User: How can a minibinder grip a helical surface where acidic side chains, which are costly to strip of water, lie beside aromatic and aliphatic ones? The target is a DUF309 domain-containing protein from Bacteriovoracales.

Target sequence: MTSKYYYGQFTEEHLKLLKTGISLYNEEKFWECHEEVEDLWLADYGDDARYVYWVVIQVATSLYHYLDDNLNGAEGMIRKAKRKLEICEKKNVETELLYKYLSWEKFKKIIRKIPEKSKIEDYNELYSFKFKNPNHWDKL

Starting binder: QELNPEEYTKRKTKRLRKKAGNMTELEAIEQLIEVFEKATPDELSLIFQAPPEDNEILRKEHLEVMYKRKKELEQ

Computed backbone of the complex, before any changes:
Amino acid sequence: MTSKYYYGQFTEEHLKLLKTGISLYNEEKFWECHEEVEDLWLADYGDDARYVYWVVIQVATSLYHYLDDNLNGAEGMIRKAKRKLEICEKKNVETELLYKYLSWEKFKKIIRKIPEKSKIEDYNELYSFKFKNPNHWDKL
Amino acid sequence: QELNPEEYTKRKTKRLRKKAGNMTELEAIEQLIEVFEKATPDELSLIFQAPPEDNEILRKEHLEVMYKRKKELEQ
Repeated sequence: MTSKYYYGQFTEEHLKLLKTGISLYNEEKFWECHEEVEDLWLADYGDDARYVYWVVIQVATSLYHYLDDNLNGAEGMIRKAKRKLEICEKKNVETELLYKYLSWEKFKKIIRKIPEKSKIEDYNELYSFKFKNPNHWDKL
Repeated sequence: QELNPEEYTKRKTKRLRKKAGNMTELEAIEQLIEVFEKATPDELSLIFQAPPEDNEILRKEHLEVMYKRKKELEQ
């Protein structure tokens, strides 16, 4: 109900809603993660905080393509995800919730390591990355 | 597992109503229409996962289904 963050920032409510999508991501159900988080993204129209959802969607979709041995798809999506990370930073969307619950620093670092012109092996570290266990978020 | 426009509209309408708690189907359809009418190419690429040249055709197909459903609900 009440958040210490202002409109356009990533809040406790955004994090709660994202739980199912993150669980799907950690289970390597990347298409299902995309569909689940897209629902949140559509419902959150006009809210800058949805750029966080956008990053998660595009990384999940990149890994979907990676598993499909589709380098062009994976590369195109990761390029877009990097752009959305920059927007999150520029619009001051990020809150400490991302760093505390989503391993955001490590997540961004792994994404940013992938070169603009990439090979399929460059995605191995991203594929291995897992978010912190969403079950520990229930204390929000 | 891409959904045809009818299945997409039904699923997203249901999801929007579930999140809002008290949103009517008409209100959910109107929100989807607004999103799809205003969607940028970047947003359409997220939604459709199709070749970029297909995005406008897919936008039109989805909007046609949404407009038809809106008309049905307004009757």

Model: It has to cover nonpolar surface while leaving charges either paired or solvated. Every structure and outcome here is a computed prediction, and no binding has been measured. Each mutant is compared with the parent sequence, meaning the best design so far, and mutations are always in the binder.

User: What is the expected affinity change for the D42E mutant?

Model: None to speak of. In binder helix 3, D42 forms a salt bridge with target K84. The longer glutamate keeps it and also reaches target W54, to no evident benefit. The parent sequence stays.

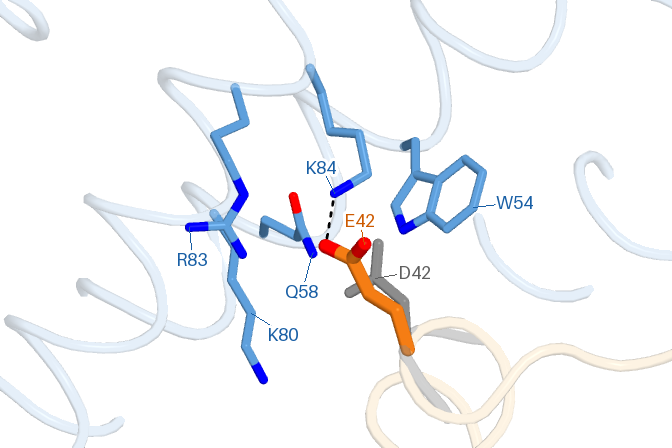
D42E, with the old side chain gray, the new one orange, and target residues including W54 and K84 blue. Dashes in these pictures mark polar contacts in a single prediction; the discussion ignores those that don't recur across predictions.

User: Is complex formation favoured or disfavoured by E43Q?

Model: Strongly disfavoured, in the prediction. E43, in helix 3, lies against target W41 and W54 and pairs with target R50. With glutamine, the binder cannot be placed reliably. The amide has nearly the same shape but no charge, which suggests that the salt bridge matters. E43 stays.

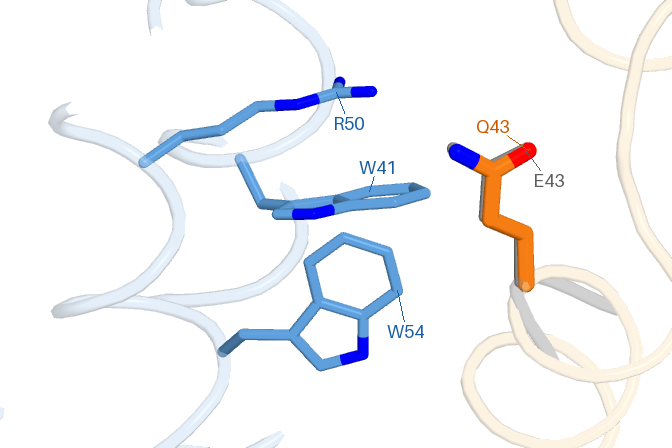
E43Q beside target W41, R50 and W54.

User: Rate D42P as positive, negative, or null for affinity.

Model: Negative, by prediction, so it is dropped. Proline cannot replace the aspartate's bridge to target K84, and no trustworthy binding arrangement emerges. Either the lost charge or proline's constraint on the helix 3 backbone could be responsible.

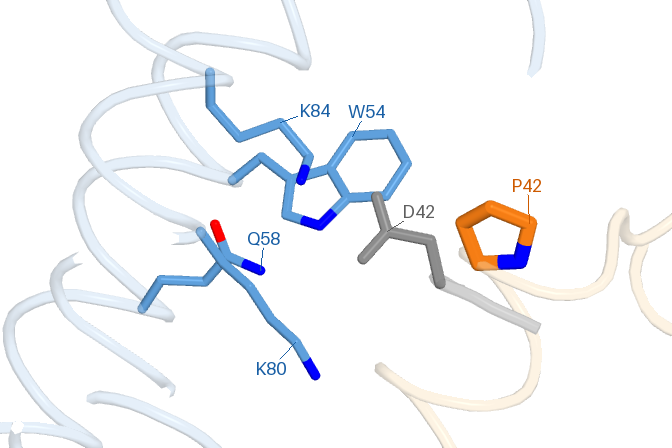
D42P near target W54, K80 and K84.

User: Would R11K disrupt binding to the target?

Model: No, modelled binding looks undisturbed. R11, in helix 1, bridges to target E35 and D39, whereas lysine reaches only E35. Meanwhile, binder K19 picks up target E36 and D39, and binder Q31 hydrogen-bonds to the backbone of target A43. These shifts may offset one another, and the parent sequence stays.

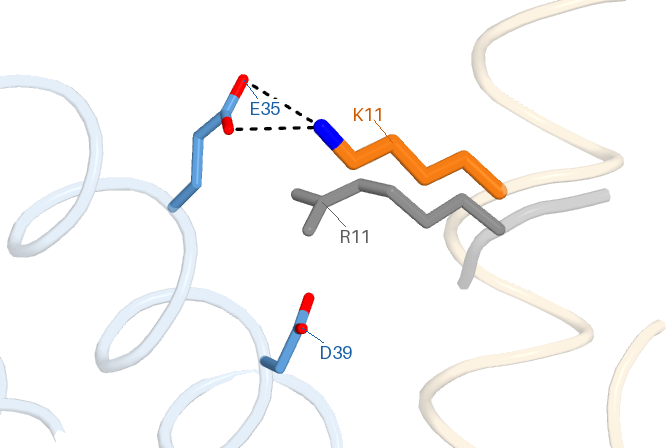
R11K with target E35 and D39.

User: Does I47L give the target a stronger partner than the parent sequence?

Model: Yes, a stronger partner is predicted. Isoleucine in helix 3 rests on target W41, while leucine covers both W41 and L42. Moving the branch one carbon outward may fit this nonpolar patch better. Binder V35 also reaches target L42, and binder K19 engages target E36 and D39, although hydrogen bonds to target E38 and H34 disappear. I47L is carried forward.

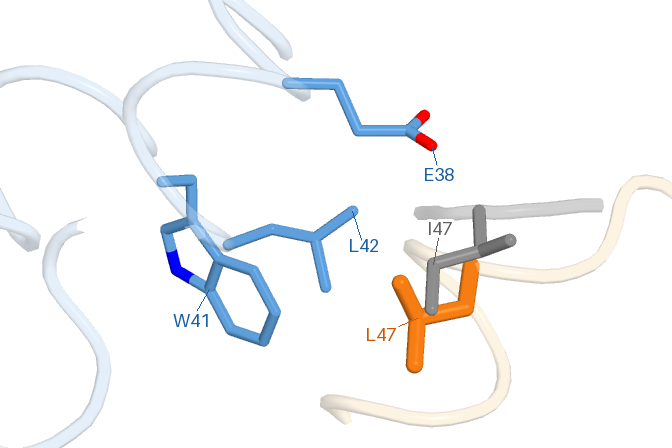
I47L among target E38, W41 and L42.

User: What affinity change is expected for V35T?

Model: A decrease. V35, in helix 2, sits against target L42 and Y45, which threonine only grazes. Binder K38 and E43 lose their hold on Y45 too. Replacing a methyl with a hydroxyl probably suits this hydrophobic spot poorly, and valine stays.

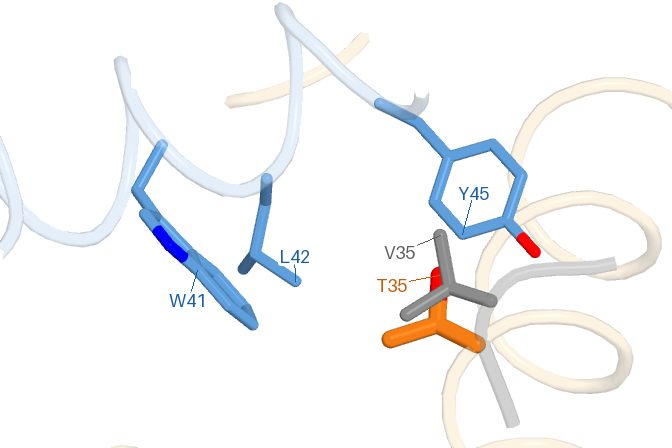
V35T facing target W41, L42 and Y45.

User: Does R11F/Q49N favour or disfavour complex formation?

Model: Neither; predicted formation is about the same. In this parent sequence, R11 only brushes target E35, and phenylalanine finds no lasting partner. The shorter asparagine at binder loop position 49 largely withdraws from target W31. Neither original contact seems essential, though the pair could mask opposing effects. Neither mutation is kept.

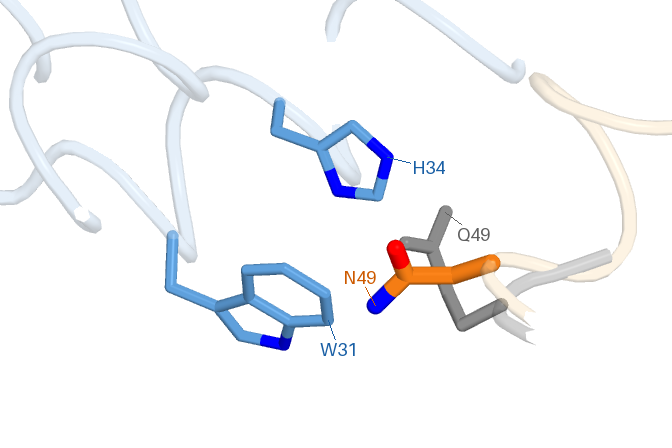
Q49N near target W31 and H34.

User: Is L47P positive, negative, or null for affinity?

Model: Strongly negative, as modelled. Leucine's packing against target W41 and L42 gives way to a glancing contact with target E38, and binder E43 loses target Y45. New contacts elsewhere, including a bridge from binder D42 to target R83, do not compensate. Proline probably both uncovers the patch and distorts helix 3. L47 stays.

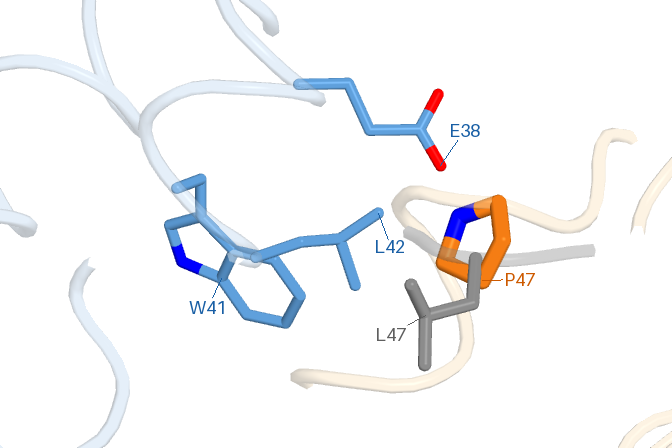
L47P among target E38, W41 and L42.

User: Would R11K disrupt binding now that the parent sequence contains L47?

Model: No, it is predicted to enhance binding. Lysine forms a salt bridge with target E35, which arginine scarcely reaches here, and binder L47 gains packing against target E38. The same mutation is neutral in the starting binder, so its value appears to depend on the surrounding interface. R11K is carried forward.

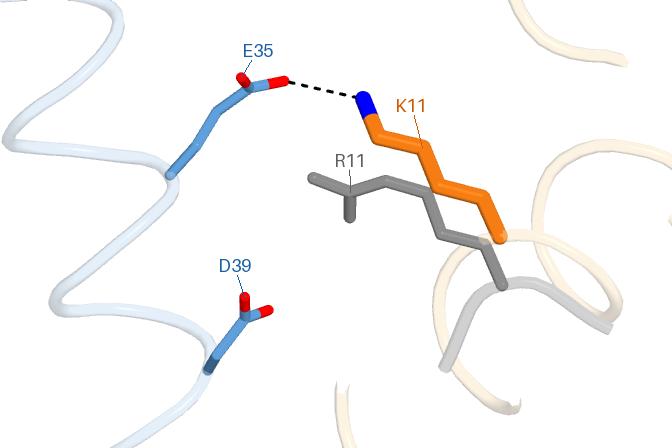
R11K opposite target E35 and D39.

User: Does R15N/E34K make a stronger partner than the parent sequence?

Model: Yes, a stronger one by computation. In helix 1, R15's salt bridges with target E36 and D39 give way to an asparagine that hydrogen-bonds to D39 and still lies against it. Position 34, in helix 2, only skims target Y45 either way. Lysine there might suit the site's overall negative charge, but the contacts do not explain the gain, and neither mutation can be credited alone. Both are kept.

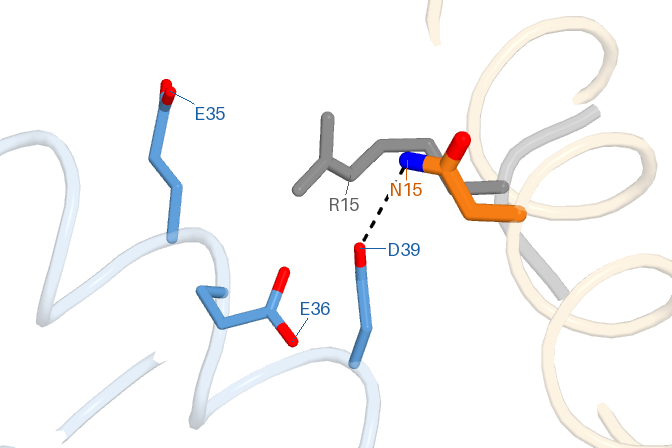
R15N with target E35, E36 and D39.

User: What is the expected affinity change for V35T/L46M?

Model: A large decrease, so the pair is dropped. Threonine keeps target L42 but loses Y45, as do hydrogen bonds from binder K38 and E43. In helix 3, methionine retains leucine's contacts with target W41, W54 and I57 but loses E38. V35T is unfavourable alone in an earlier parent sequence; methionine may add to the cost, but its share is not isolated.

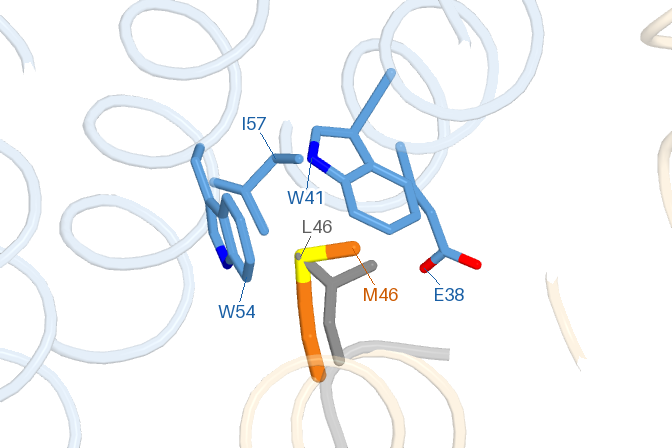
L46M among target E38, W41, W54 and I57.

User: Is complex formation favoured or disfavoured by Q1L/E43R?

Model: Heavily disfavoured, according to the prediction. Q1, at the binder's tip, lies on target W31 and hydrogen-bonds to Y64, while binder E43 engages target W41, Y45, R50 and W54. The mutant has no dependable placement and is discarded. Repulsion between the new arginine and target R50 would fit the E43Q result, though Q1L may contribute.

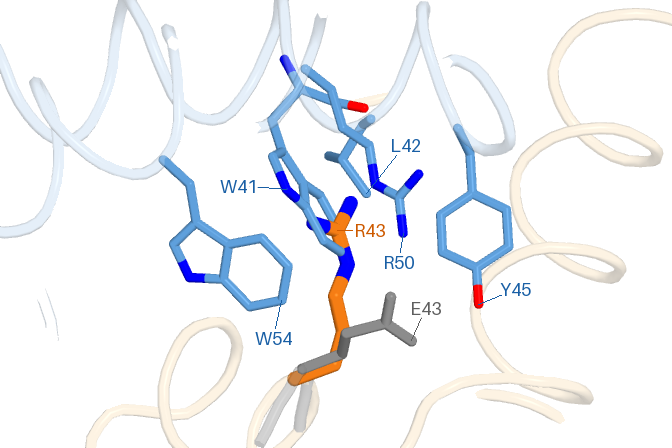
E43R laid onto the parent sequence's pose, near target W41, Y45, R50 and W54.

User: Rate T40D as positive, negative, or null for affinity.

Model: Null, by prediction. Neither side chain at this binder loop position makes sustained contact with the target, which may be why the added charge is tolerated. Binder L47 slips off target L42 without evident cost. The parent sequence stays.

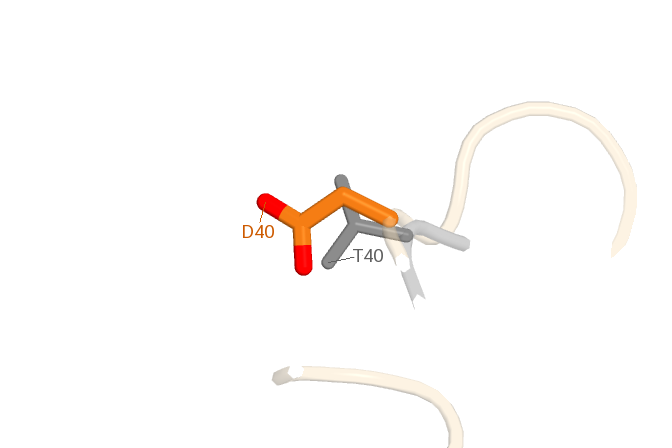
T40D, with no target residue close enough to draw.

User: Would K19H disrupt binding?

Model: No, computed binding looks much the same. K19, in helix 1, pairs with target E36 and leans on target D39 and L40. Histidine keeps only the L40 contact, suggesting that this salt bridge contributes little, perhaps because water competes for both charges. K19 stays.

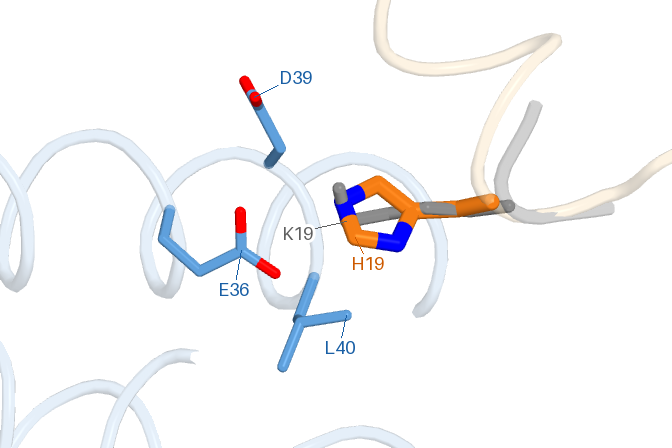
K19H beside target E36, D39 and L40.

User: Does V35T alone give a stronger partner than the current parent sequence?

Model: No, a weaker one is predicted. Valine's packing on target L42 and Y45 fades to light contact with them and W41. Binder K34 settles against Y45, but binder K38 loses that residue and E43 loses its hydrogen bond to it. This again suggests that a nonpolar side chain helps seat helix 2, and valine stays.

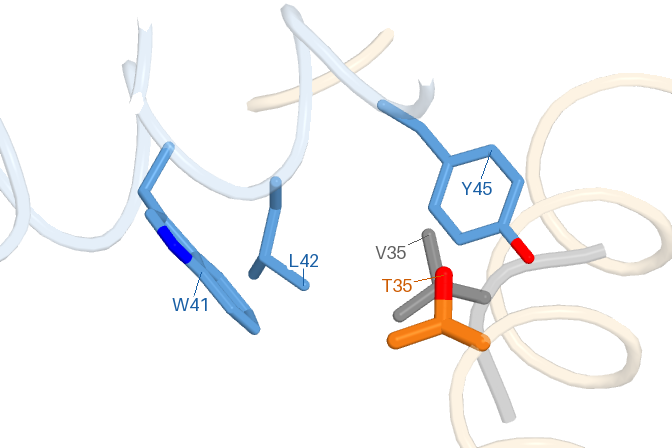
V35T near target W41, L42 and Y45.

User: What affinity change is expected for Y8H?

Model: A decrease. Y8, in helix 1, only grazes target E38 and L42, and histidine makes no persistent contact. Binder L32 gains target L42, while binder K38 loses its backbone hydrogen bond to target Y45. Such faint local contacts do not readily explain the loss, so the effect may be indirect. Y8 stays.

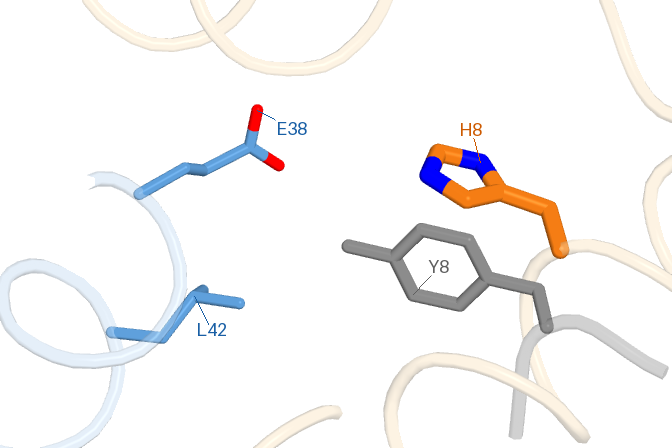
Y8H near target E38 and L42.

User: Does K11Y favour or disfavour complex formation?

Model: Neither, as modelled. Lysine's salt bridge with target E35 becomes a marginal tyrosine contact. That bridge alone is therefore unlikely to explain the earlier gain from R11K. The parent sequence stays.

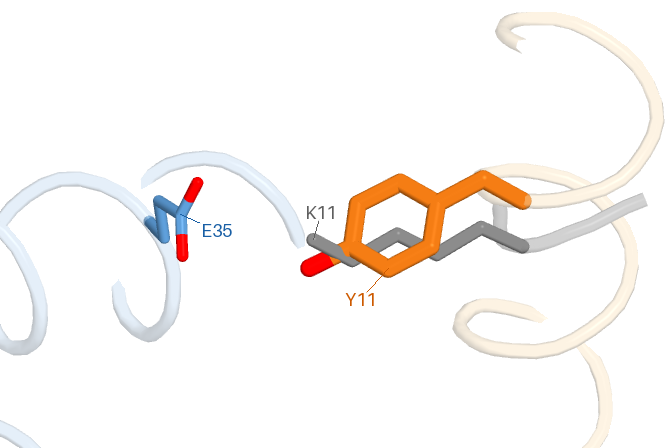
K11Y beside target E35.

User: Rate E43K/L46Y as positive, negative, or null for affinity.

Model: Strongly negative, in the prediction. In the parent sequence, both residues press against target W41 and W54, with E43 also bridging to target R50. The mutant yields no reliable complex. Lysine may repel R50, and tyrosine may be too bulky for leucine's place by target I57, but their effects cannot be separated. Both are dropped.

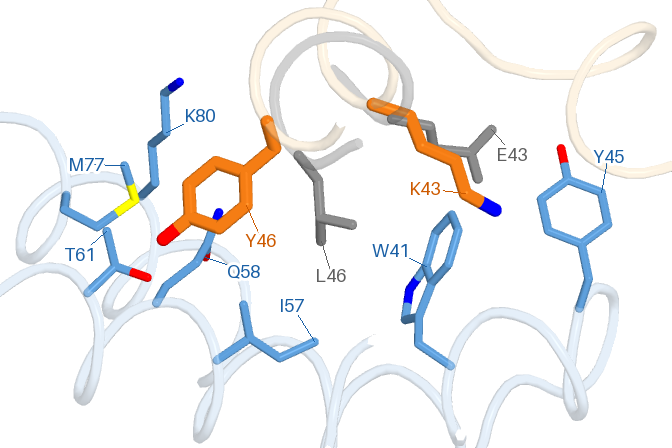
E43K/L46Y laid onto the parent sequence's pose, with target residues including W41, Y45 and I57.

User: Which design comes out best overall?

Model: The one carrying R11K/R15N/E34K/I47L. It is predicted to be far better than the starting binder, and its interface is modelled with confidence.

Final binder: QELNPEEYTKKKTKNLRKKAGNMTELEAIEQLIKVFEKATPDELSLLFQAPPEDNEILRKEHLEVMYKRKKELEQ

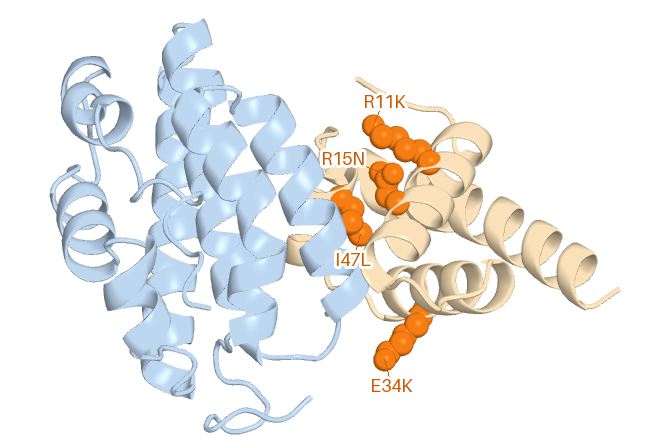
The final complex, with the target pale blue, the binder pale orange, and the side chains of R11K/R15N/E34K/I47L as orange spheres.

User: What does this target want from a binder?

Model: The predictions favour an acidic anchor amid nonpolar packing. Binder E43 supplies the carboxylate for target R50 while lying among target W41, Y45 and W54. Leucines at binder positions 46 and 47 together cover target W41, L42, W54 and I57, and binder V35 provides a small hydrophobic contact with target L42 and Y45.

Along helix 1, binder K11, K12, N15 and K19 offer positive charges or hydrogen-bond donors to target E35, E36, E38 and D39, though positions 11 and 19 each tolerate losing their salt bridge. Binder position 42 accepts either acid opposite target K84, and position 8 prefers tyrosine to histidine.

In the binder, the predictions argue against neutralising E43, placing threonine at 35, or putting proline at 42 or 47. Positive charge at 43 and replacements for L46 also look risky, although those appear only in double mutants.